Substitutions in a nanobody modelled against the toxin RelG

Target, RelG (possibly a single domain of it): MKYSVEYVPKVIKQLRKMDAQSSRLLLQWINKNIVHCEDPRSSGKALTGNYSGFWRYRVGQFRIITKIEDDKLIILVISIDHRKNIYR

Starting binder, a nanobody (VHH): EVQLVESGGGLVQPGGSLRLSCAASGFTVDDHNIGWFRQAPGQEREFVALILGGLDFTDYSDSAKGRFTISRDNAKNTVYLQMNSLKPEDTGVYFCAATSYLRVSIGAEKYKYWGQGTQVTVSS

Modelled complex:
Amino acid sequence: MKYSVEYVPKVIKQLRKMDAQSSRLLLQWINKNIVHCEDPRSSGKALTGNYSGFWRYRVGQFRIITKIEDDKLIILVISIDHRKNIYR
Amino acid sequence: EVQLVESGGGLVQPGGSLRLSCAASGFTVDDHNIGWFRQAPGQEREFVALILGGLDFTDYSDSAKGRFTISRDNAKNTVYLQMNSLKPEDTGVYFCAATSYLRVSIGAEKYKYWGQGTQVTVSS
């Protein structure tokens, strides 16, 4: 069973506005590690509290927030956050 | 009204090069994720390369990495696959395909629009 990746539109808009080095880093990691993967939870961590039910990956200075929909075999990317901005 | 038309296939010796073209009509290639797939007789369509709509990002299968380059010319509404250092195992029908800019997949079943294919034969 292989997962695909889908994005909410705001994340694609963010990637299009991001500097090329950062967007390439994120997209390379996503395409290598979670596009067409068999186990989306082999890395990353479950989130708790208000984000219960979401899964988070860390890539360099960024956090990728996802919803893993096992019944559809989709990893939905709902947010990309910069790690420094998390403390704001 | 949506069409993808591949061209540029042919017979080439091992070590040779070909450039495939995928001309699109009915949509803008920069607004979709475009992939190249190939199919040898008796086999399923195999992912080769993709380019993301509106992004300067490409990705490749392991067999294509380092030898093939996917690119996009928005003025011509065309996506290209430059294939260098061709091997007999690259022989097959090459298809371009398109899917939503929101969907990133290497699975052929996730692509909505398909061209008719262009034959590439690598033989001495």

The site on RelG combined a strand edge with the helices beside it. The binder's CDR3 loop lay along the strand, where its Leu102 and Val104 formed backbone hydrogen bonds with target Tyr7 and Val5, and its Arg103 formed a salt bridge with target Glu6. From CDR2, binder Leu52, Leu55 and Phe57 covered a helical surface made of target Leu15, Arg16, Leu27, Gln28 and Asn31. Residues are numbered sequentially along each chain, without an antibody numbering scheme.

All structures and binding changes here were computed, and none was checked by experiment. Each step started from the best design so far, called the parent.

1. Once binder phenylalanine 57 was changed to tyrosine, the nanobody was predicted to grip RelG about as tightly as the parent did. Either ring at this CDR2 position rested against target Leu27, Gln28 and Asn31. The added hydroxyl found no hydrogen-bond partner on the target, which suggests that the shared ring did the work. Phe57 stayed.

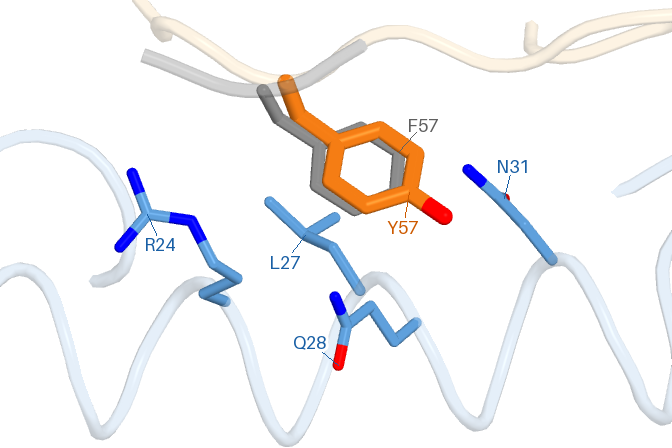
Binder phenylalanine 57 (old side chain, gray) to tyrosine (new, orange), with target Arg24, Leu27, Gln28 and Asn31 in blue. The close-ups each come from a single predicted structure, whose polar contacts are dashed; the description keeps to bonds found in a majority of the models.

2. Changing binder aspartate 56 to tyrosine, phenylalanine 57 to tryptophan and tyrosine 101 to methionine seemed to hurt predicted binding badly. In the parent, Asp56 only grazed target Arg24, Phe57 lay on the helical surface, and Tyr101 in CDR3 leaned on target Ile12 and Arg16. The variant could not be placed reliably on RelG and was dropped. Larger neighbouring rings may have crowded CDR2, but no single substitution could be blamed.

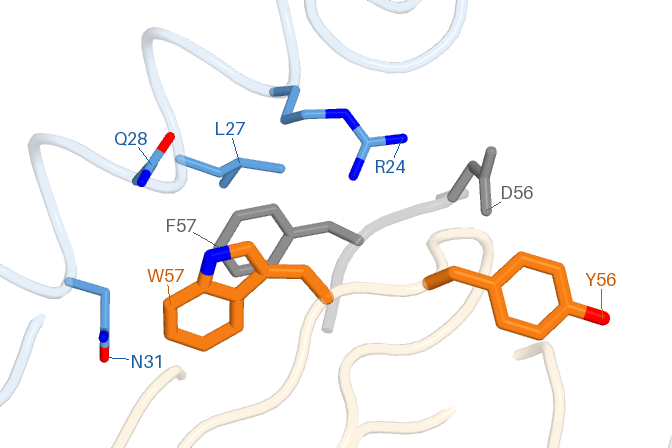
Binder phenylalanine 57 to tryptophan and aspartate 56 to tyrosine, with target Arg24, Leu27, Gln28 and Asn31.

3. Glycine 53 to glutamine, aspartate 59 to leucine and tyrosine 101 to methionine in the binder greatly weakened computed binding. The Gly53 backbone had hydrogen-bonded to target Arg16, and Asp59 to target Asn31. A leucine side chain cannot make such a bond, and methionine lacks the ring that had met target Ile12 and Arg16. With no dependable model of the complex, these possible causes remained unresolved, and the parent was kept.

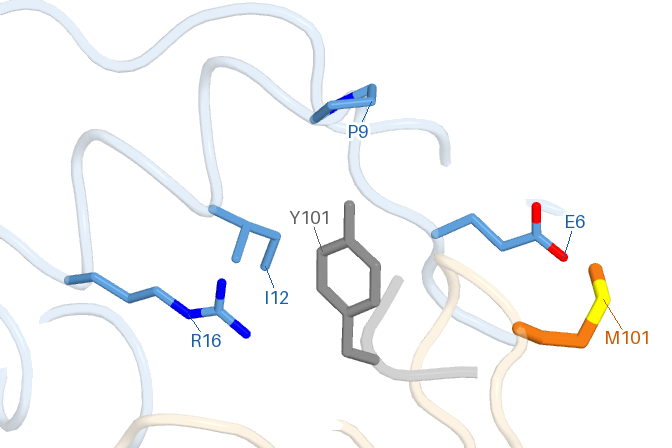
Binder tyrosine 101 to methionine, with the variant overlaid on the parent's pose beside target Glu6, Pro9, Ile12 and Arg16.

4. With binder phenylalanine 57 changed to isoleucine, the nanobody was expected to hold RelG far more loosely than the parent. Its position on the target became uncertain, and it was set aside. Isoleucine is hydrophobic too, but it branches near the backbone and has no flat face. Since tyrosine had been tolerated, the surface at target Leu27, Gln28 and Asn31 probably called for a ring's shape as well as its nonpolar character.

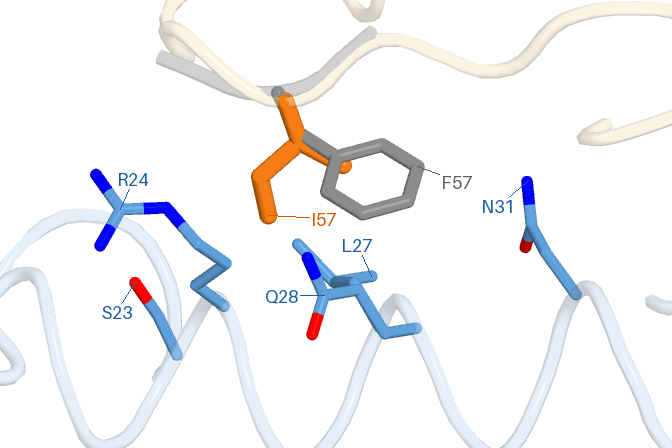
Binder phenylalanine 57 to isoleucine, with the variant overlaid on the parent's pose beside target Arg24, Leu27, Gln28 and Asn31.

5. Substituting binder phenylalanine 57 to leucine, tyrosine 101 to glutamine and arginine 103 to tyrosine appeared to do great harm to modelled binding. This removed the rings facing the helices, along with the positive charge that had paired with target Glu6. No trustworthy complex emerged to show which loss mattered, and the parent remained.

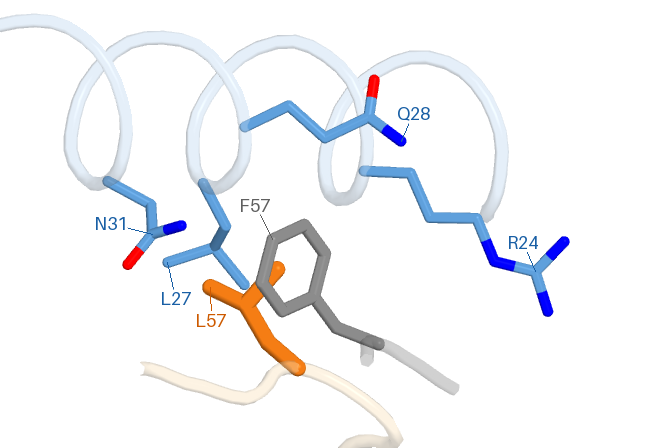
Binder phenylalanine 57 to leucine, with target Arg24, Leu27, Gln28 and Asn31.

6. Glycine 54 to glutamate in the binder sharply weakened predicted binding. Gly54 in CDR2 had only brushed target Arg16, so lost contacts did not explain the result, and the variant had no reliable placement. Glutamate can pair with arginine, but glycine allows backbone angles that other residues resist, and the loop may have needed that freedom. Gly54 was retained.

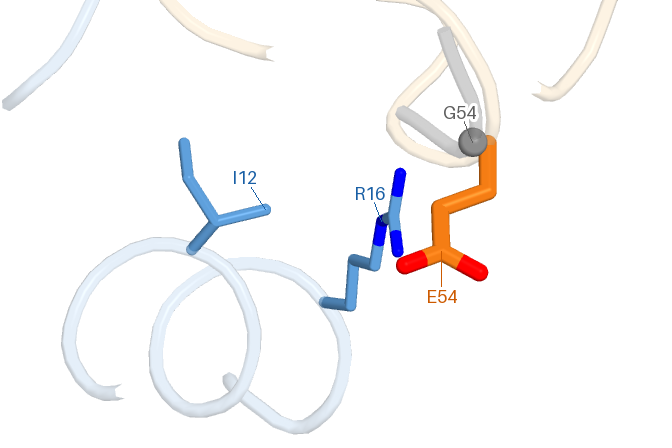
Binder glycine 54 to glutamate, with the variant overlaid on the parent's pose beside target Ile12 and Arg16.

7. After binder phenylalanine 57 was changed to tryptophan, tyrosine 101 to serine and isoleucine 106 to arginine, the computed grip was far looser than the parent's. Ile106 in CDR3 had rested on target His36, but the new contacts could not be established. Tryptophan may have been too bulky near target Leu27, or serine too short to reach target Ile12. The effects were inseparable, and the variant was discarded.

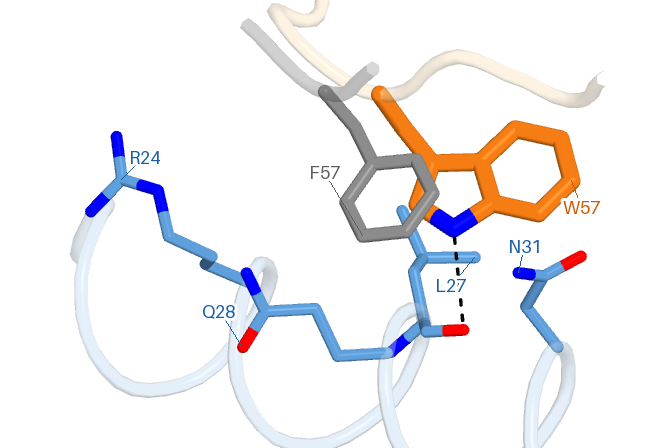
Binder phenylalanine 57 to tryptophan, with target Arg24, Leu27, Gln28 and Asn31.

8. The binder's lysine 110 to arginine substitution seemed to help predicted binding. The lysine, in CDR3, had scarcely reached target Ser4. Arginine lay against Ser4 and hydrogen-bonded both to it and to the backbone of target Lys72 and Leu73. Its broad guanidinium group can donate hydrogen bonds in several directions, which plausibly suited these neighbouring parts of RelG. This variant became the parent.

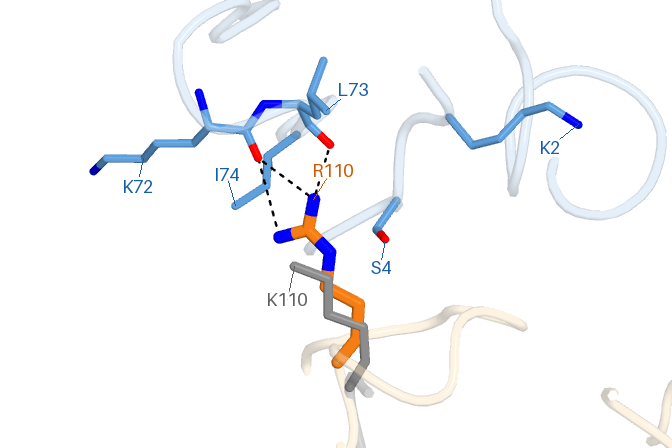
Binder lysine 110 to arginine, with target Lys2, Ser4, Lys72, Leu73 and Ile74.

9. Glycine 107 to asparagine in the binder greatly strengthened modelled binding. Gly107 in CDR3 had made no lasting contact, whereas asparagine hydrogen-bonded to the backbone of target Lys2. Elsewhere, binder Ile106 gained contact with target Lys2, and binder Asp59 met and hydrogen-bonded to target His36. The short amide probably helped secure the loop along RelG's N-terminal end. Asn107 joined Arg110 in the new parent.

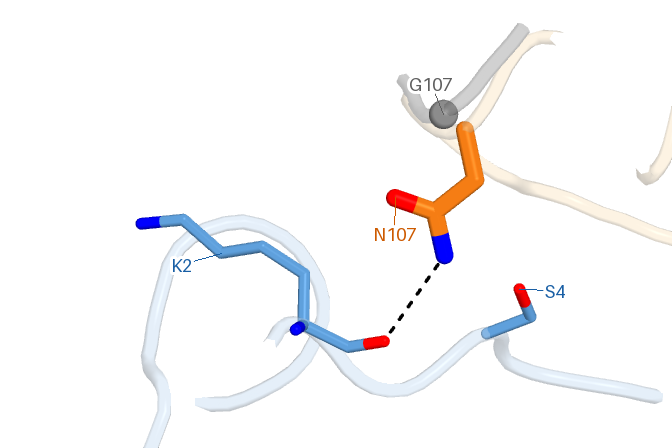
Binder glycine 107 to asparagine, with target Lys2 and Ser4.

10. Once binder phenylalanine 57 was changed to serine, the nanobody was predicted to grip far more loosely than the parent. No credible arrangement on RelG was found. A small polar side chain would be unlikely to cover target Leu27, Gln28 and Asn31, which agreed with the ring preference inferred from tyrosine and isoleucine. Phe57 was kept.

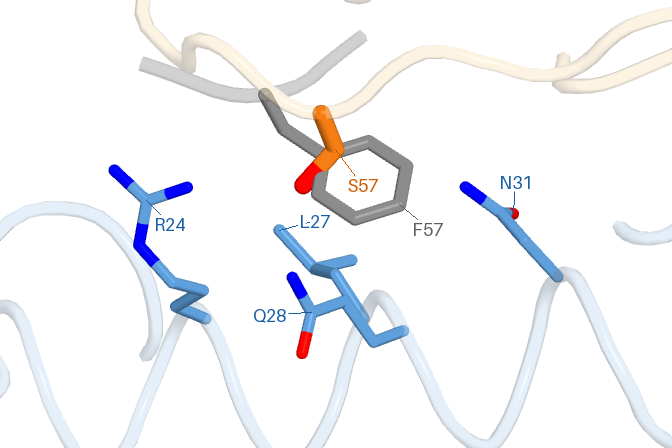
Binder phenylalanine 57 to serine, with target Arg24, Leu27, Gln28 and Asn31.

11. Changing binder leucine 55 to isoleucine, serine 105 to histidine and arginine 110 to serine seemed to damage computed binding severely. Leu55 had sat against target Leu15 and Arg16, while Ser105 and Arg110 had both hydrogen-bonded to target Ser4. Enlarging one of these polar side chains and shortening the other may have disrupted that arrangement, although the altered branching at position 55 could also have contributed. The model was too uncertain to say, and the parent stood.

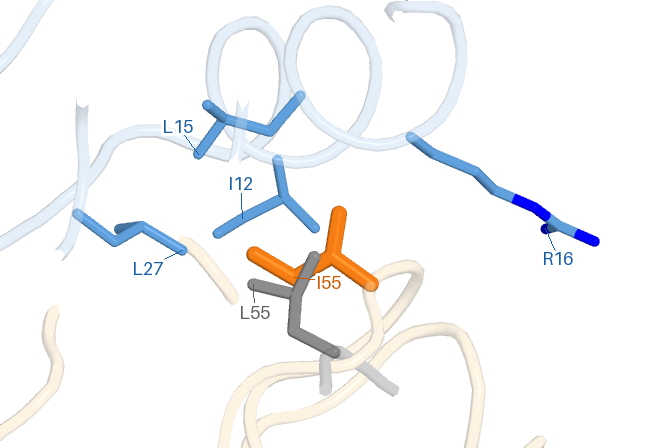
Binder leucine 55 to isoleucine, with target Ile12, Leu15, Arg16 and Leu27.

12. Serine 105 to glycine in the binder greatly weakened predicted binding. The CDR3 serine had touched and hydrogen-bonded to target Ser4, but glycine merely skimmed target Val5 and Glu6, and the nanobody shifted. Binder Leu52 moved from target Leu27 to Tyr7 and Ile12, binder Phe57 lost target Gln28, and binder Asp59 no longer rested against target His36. A new salt bridge from binder Asp31 to target Arg16 evidently did not compensate. Ser105 probably held the loop in line with the strand, and it stayed.

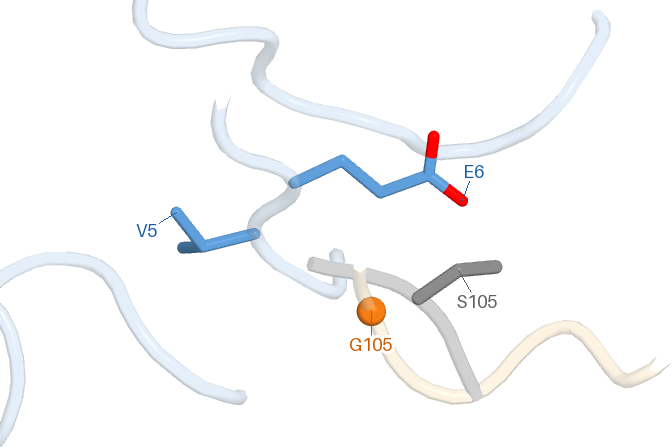
Binder serine 105 to glycine, with the parent overlaid on the new pose beside target Val5 and Glu6.

13. With binder glycine 54 changed to glutamine, valine 104 to proline and isoleucine 106 to tyrosine, the expected grip was far looser than the parent's. Val104 had paired with the backbone of target Val5 and nestled against target Tyr7 and Val35. Proline has no backbone NH and fits strands poorly, making it a suspect. However, replacing Gly54 had been costly on its own, and tyrosine added bulk near target Lys2 and His36. The variant gave no dependable complex and was dropped.

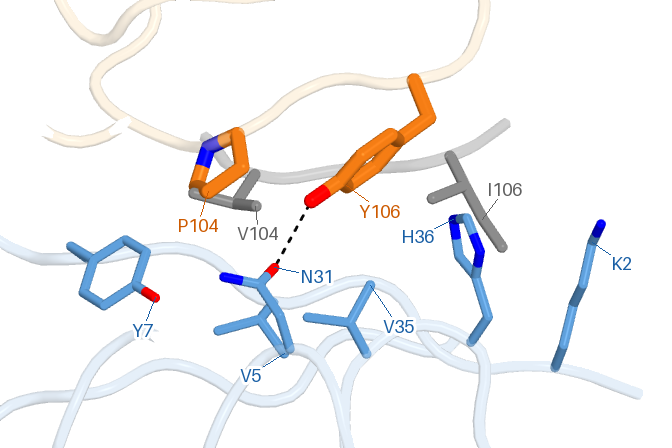
Binder valine 104 to proline and isoleucine 106 to tyrosine, with target Lys2, Val5, Tyr7, Val35 and His36.

14. The binder's tyrosine 101 to leucine substitution seemed to hurt modelled binding. Tyrosine had lain against target Ile12 and Arg16, and leucine hardly reached either. The shorter side chain apparently could not span the gap from CDR3 to the helix, so Tyr101 was retained.

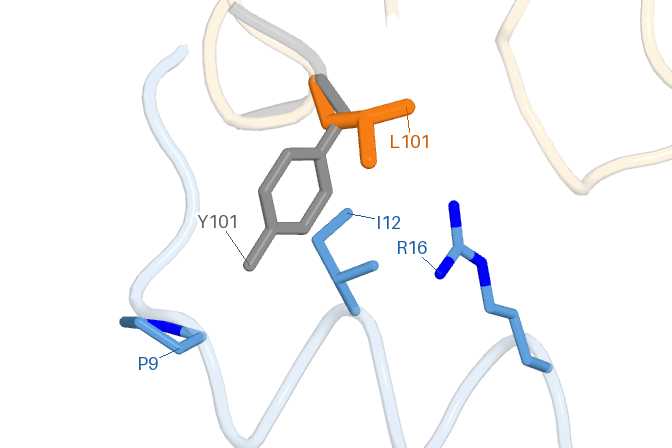
Binder tyrosine 101 to leucine, with target Pro9, Ile12 and Arg16.

15. Leucine 55 to phenylalanine, arginine 103 to isoleucine and isoleucine 106 to arginine in the binder together strengthened predicted binding. Phe55 kept contact with target Leu15 and Arg16 and extended to target Ile12 and Leu27. Ile103 still touched target Glu6, without the salt bridge, and Arg106 kept target His36 but lost Lys2. Elsewhere, binder Leu102 settled against target Tyr7 and binder Asn107 hydrogen-bonded to target His36, while binder Asp59 left that histidine and binder Tyr101 left target Arg16. Fuller coverage of the hydrophobic patch was a plausible cause, but none of these substitutions was tested alone. All three passed into the new parent.

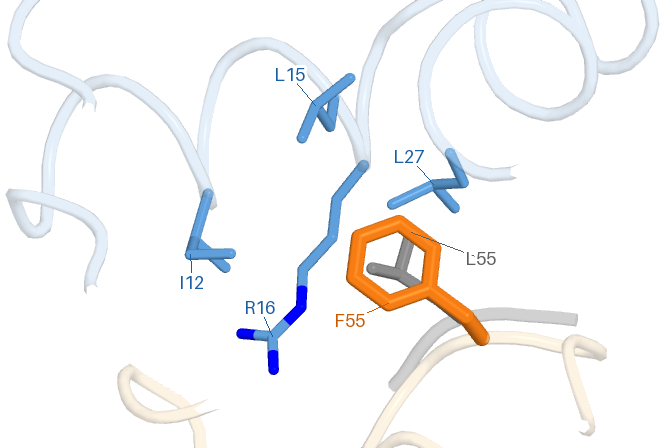
Binder leucine 55 to phenylalanine, with target Ile12, Leu15, Arg16 and Leu27.

16. Once binder arginine 110 was changed back to lysine, the nanobody was predicted to hold RelG about as tightly as the parent. Lysine still lay against target Ser4, but lost contact with target Ile74 and the hydrogen bonds to target Ser4 and the Lys72 backbone. The contacts did not explain why this cost so little. The substitutions gained since step 8 may have made arginine less important. The parent kept Arg110.

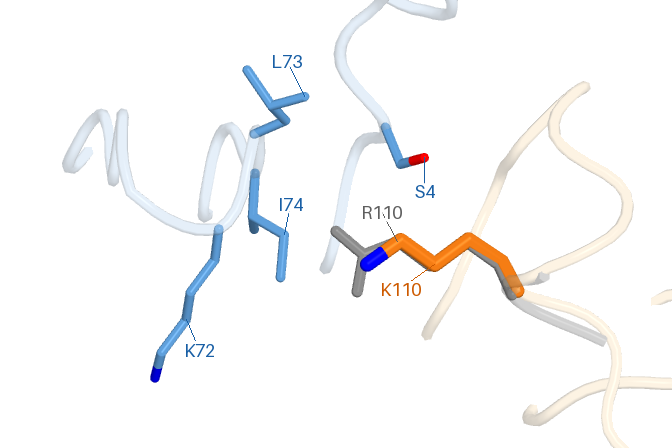
Binder arginine 110 to lysine, with target Ser4, Lys72, Leu73 and Ile74.

17. Changing binder phenylalanine 55 to histidine, phenylalanine 57 to methionine and arginine 110 to phenylalanine appeared to hurt computed binding badly. It placed a more polar ring at the position facing target Ile12, Leu15 and Leu27, removed the neighbouring ring, and took away the side-chain donors near target Ser4. Any of these could have mattered, and the variant's placement was unreliable. It was not carried forward.

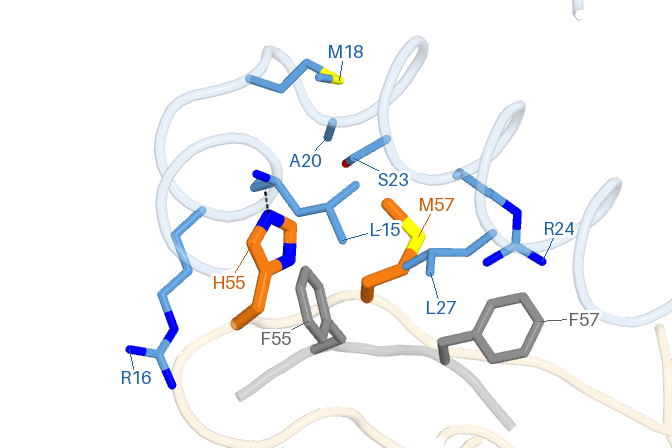
Binder phenylalanine 55 to histidine and phenylalanine 57 to methionine, with target residues including Leu15, Arg16, Arg24 and Leu27.

The best design came from step 15 and was predicted to bind far better than the starting nanobody, with a confidently modelled interface. It carried leucine 55 to phenylalanine, arginine 103 to isoleucine, isoleucine 106 to arginine, glycine 107 to asparagine and lysine 110 to arginine.

Final binder: EVQLVESGGGLVQPGGSLRLSCAASGFTVDDHNIGWFRQAPGQEREFVALILGGFDFTDYSDSAKGRFTISRDNAKNTVYLQMNSLKPEDTGVYFCAATSYLIVSRNAERYKYWGQGTQVTVSS

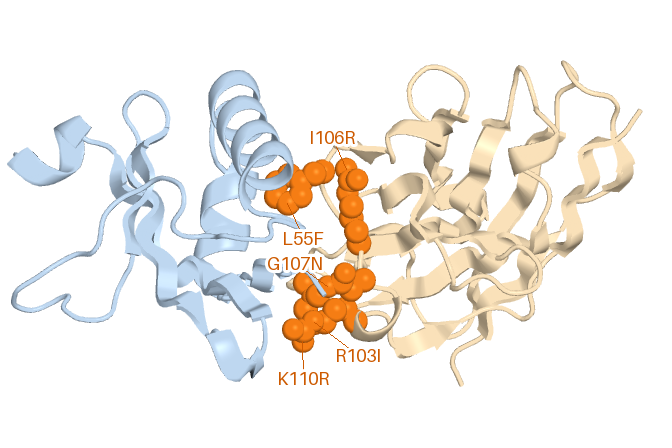
The whole final complex, with RelG in pale blue, the binder in pale orange and the side chains that differ from the start as orange spheres.

On RelG's helices, the predictions favor aromatic cover. Binder position 57 suits phenylalanine or tyrosine against target Leu27, Gln28 and Asn31, and binder Tyr101 reaches target Ile12 better than leucine does. Binder Phe55 spans target Ile12, Leu15, Arg16 and Leu27, although it was favored only together with Ile103 and Arg106. That combination also suggests that a salt bridge to target Glu6 is dispensable.

Along the strand, the predictions favor keeping binder Leu102 and Val104 paired with the backbone of target Tyr7 and Val5, followed by polar side chains that can hydrogen-bond. Binder Ser105 engages target Ser4, and binder Asn107 reaches target Ser4, His36 and the Lys2 backbone. Arginine suits binder position 110, though lysine did about as well in the final background.

The clearest things to avoid in the binder are isoleucine or serine at 57, glutamate in place of Gly54, glycine at 105 and, less severely, leucine at 101. Tryptophan at 57 and proline at 104 also look unpromising, but they were modelled only alongside other substitutions.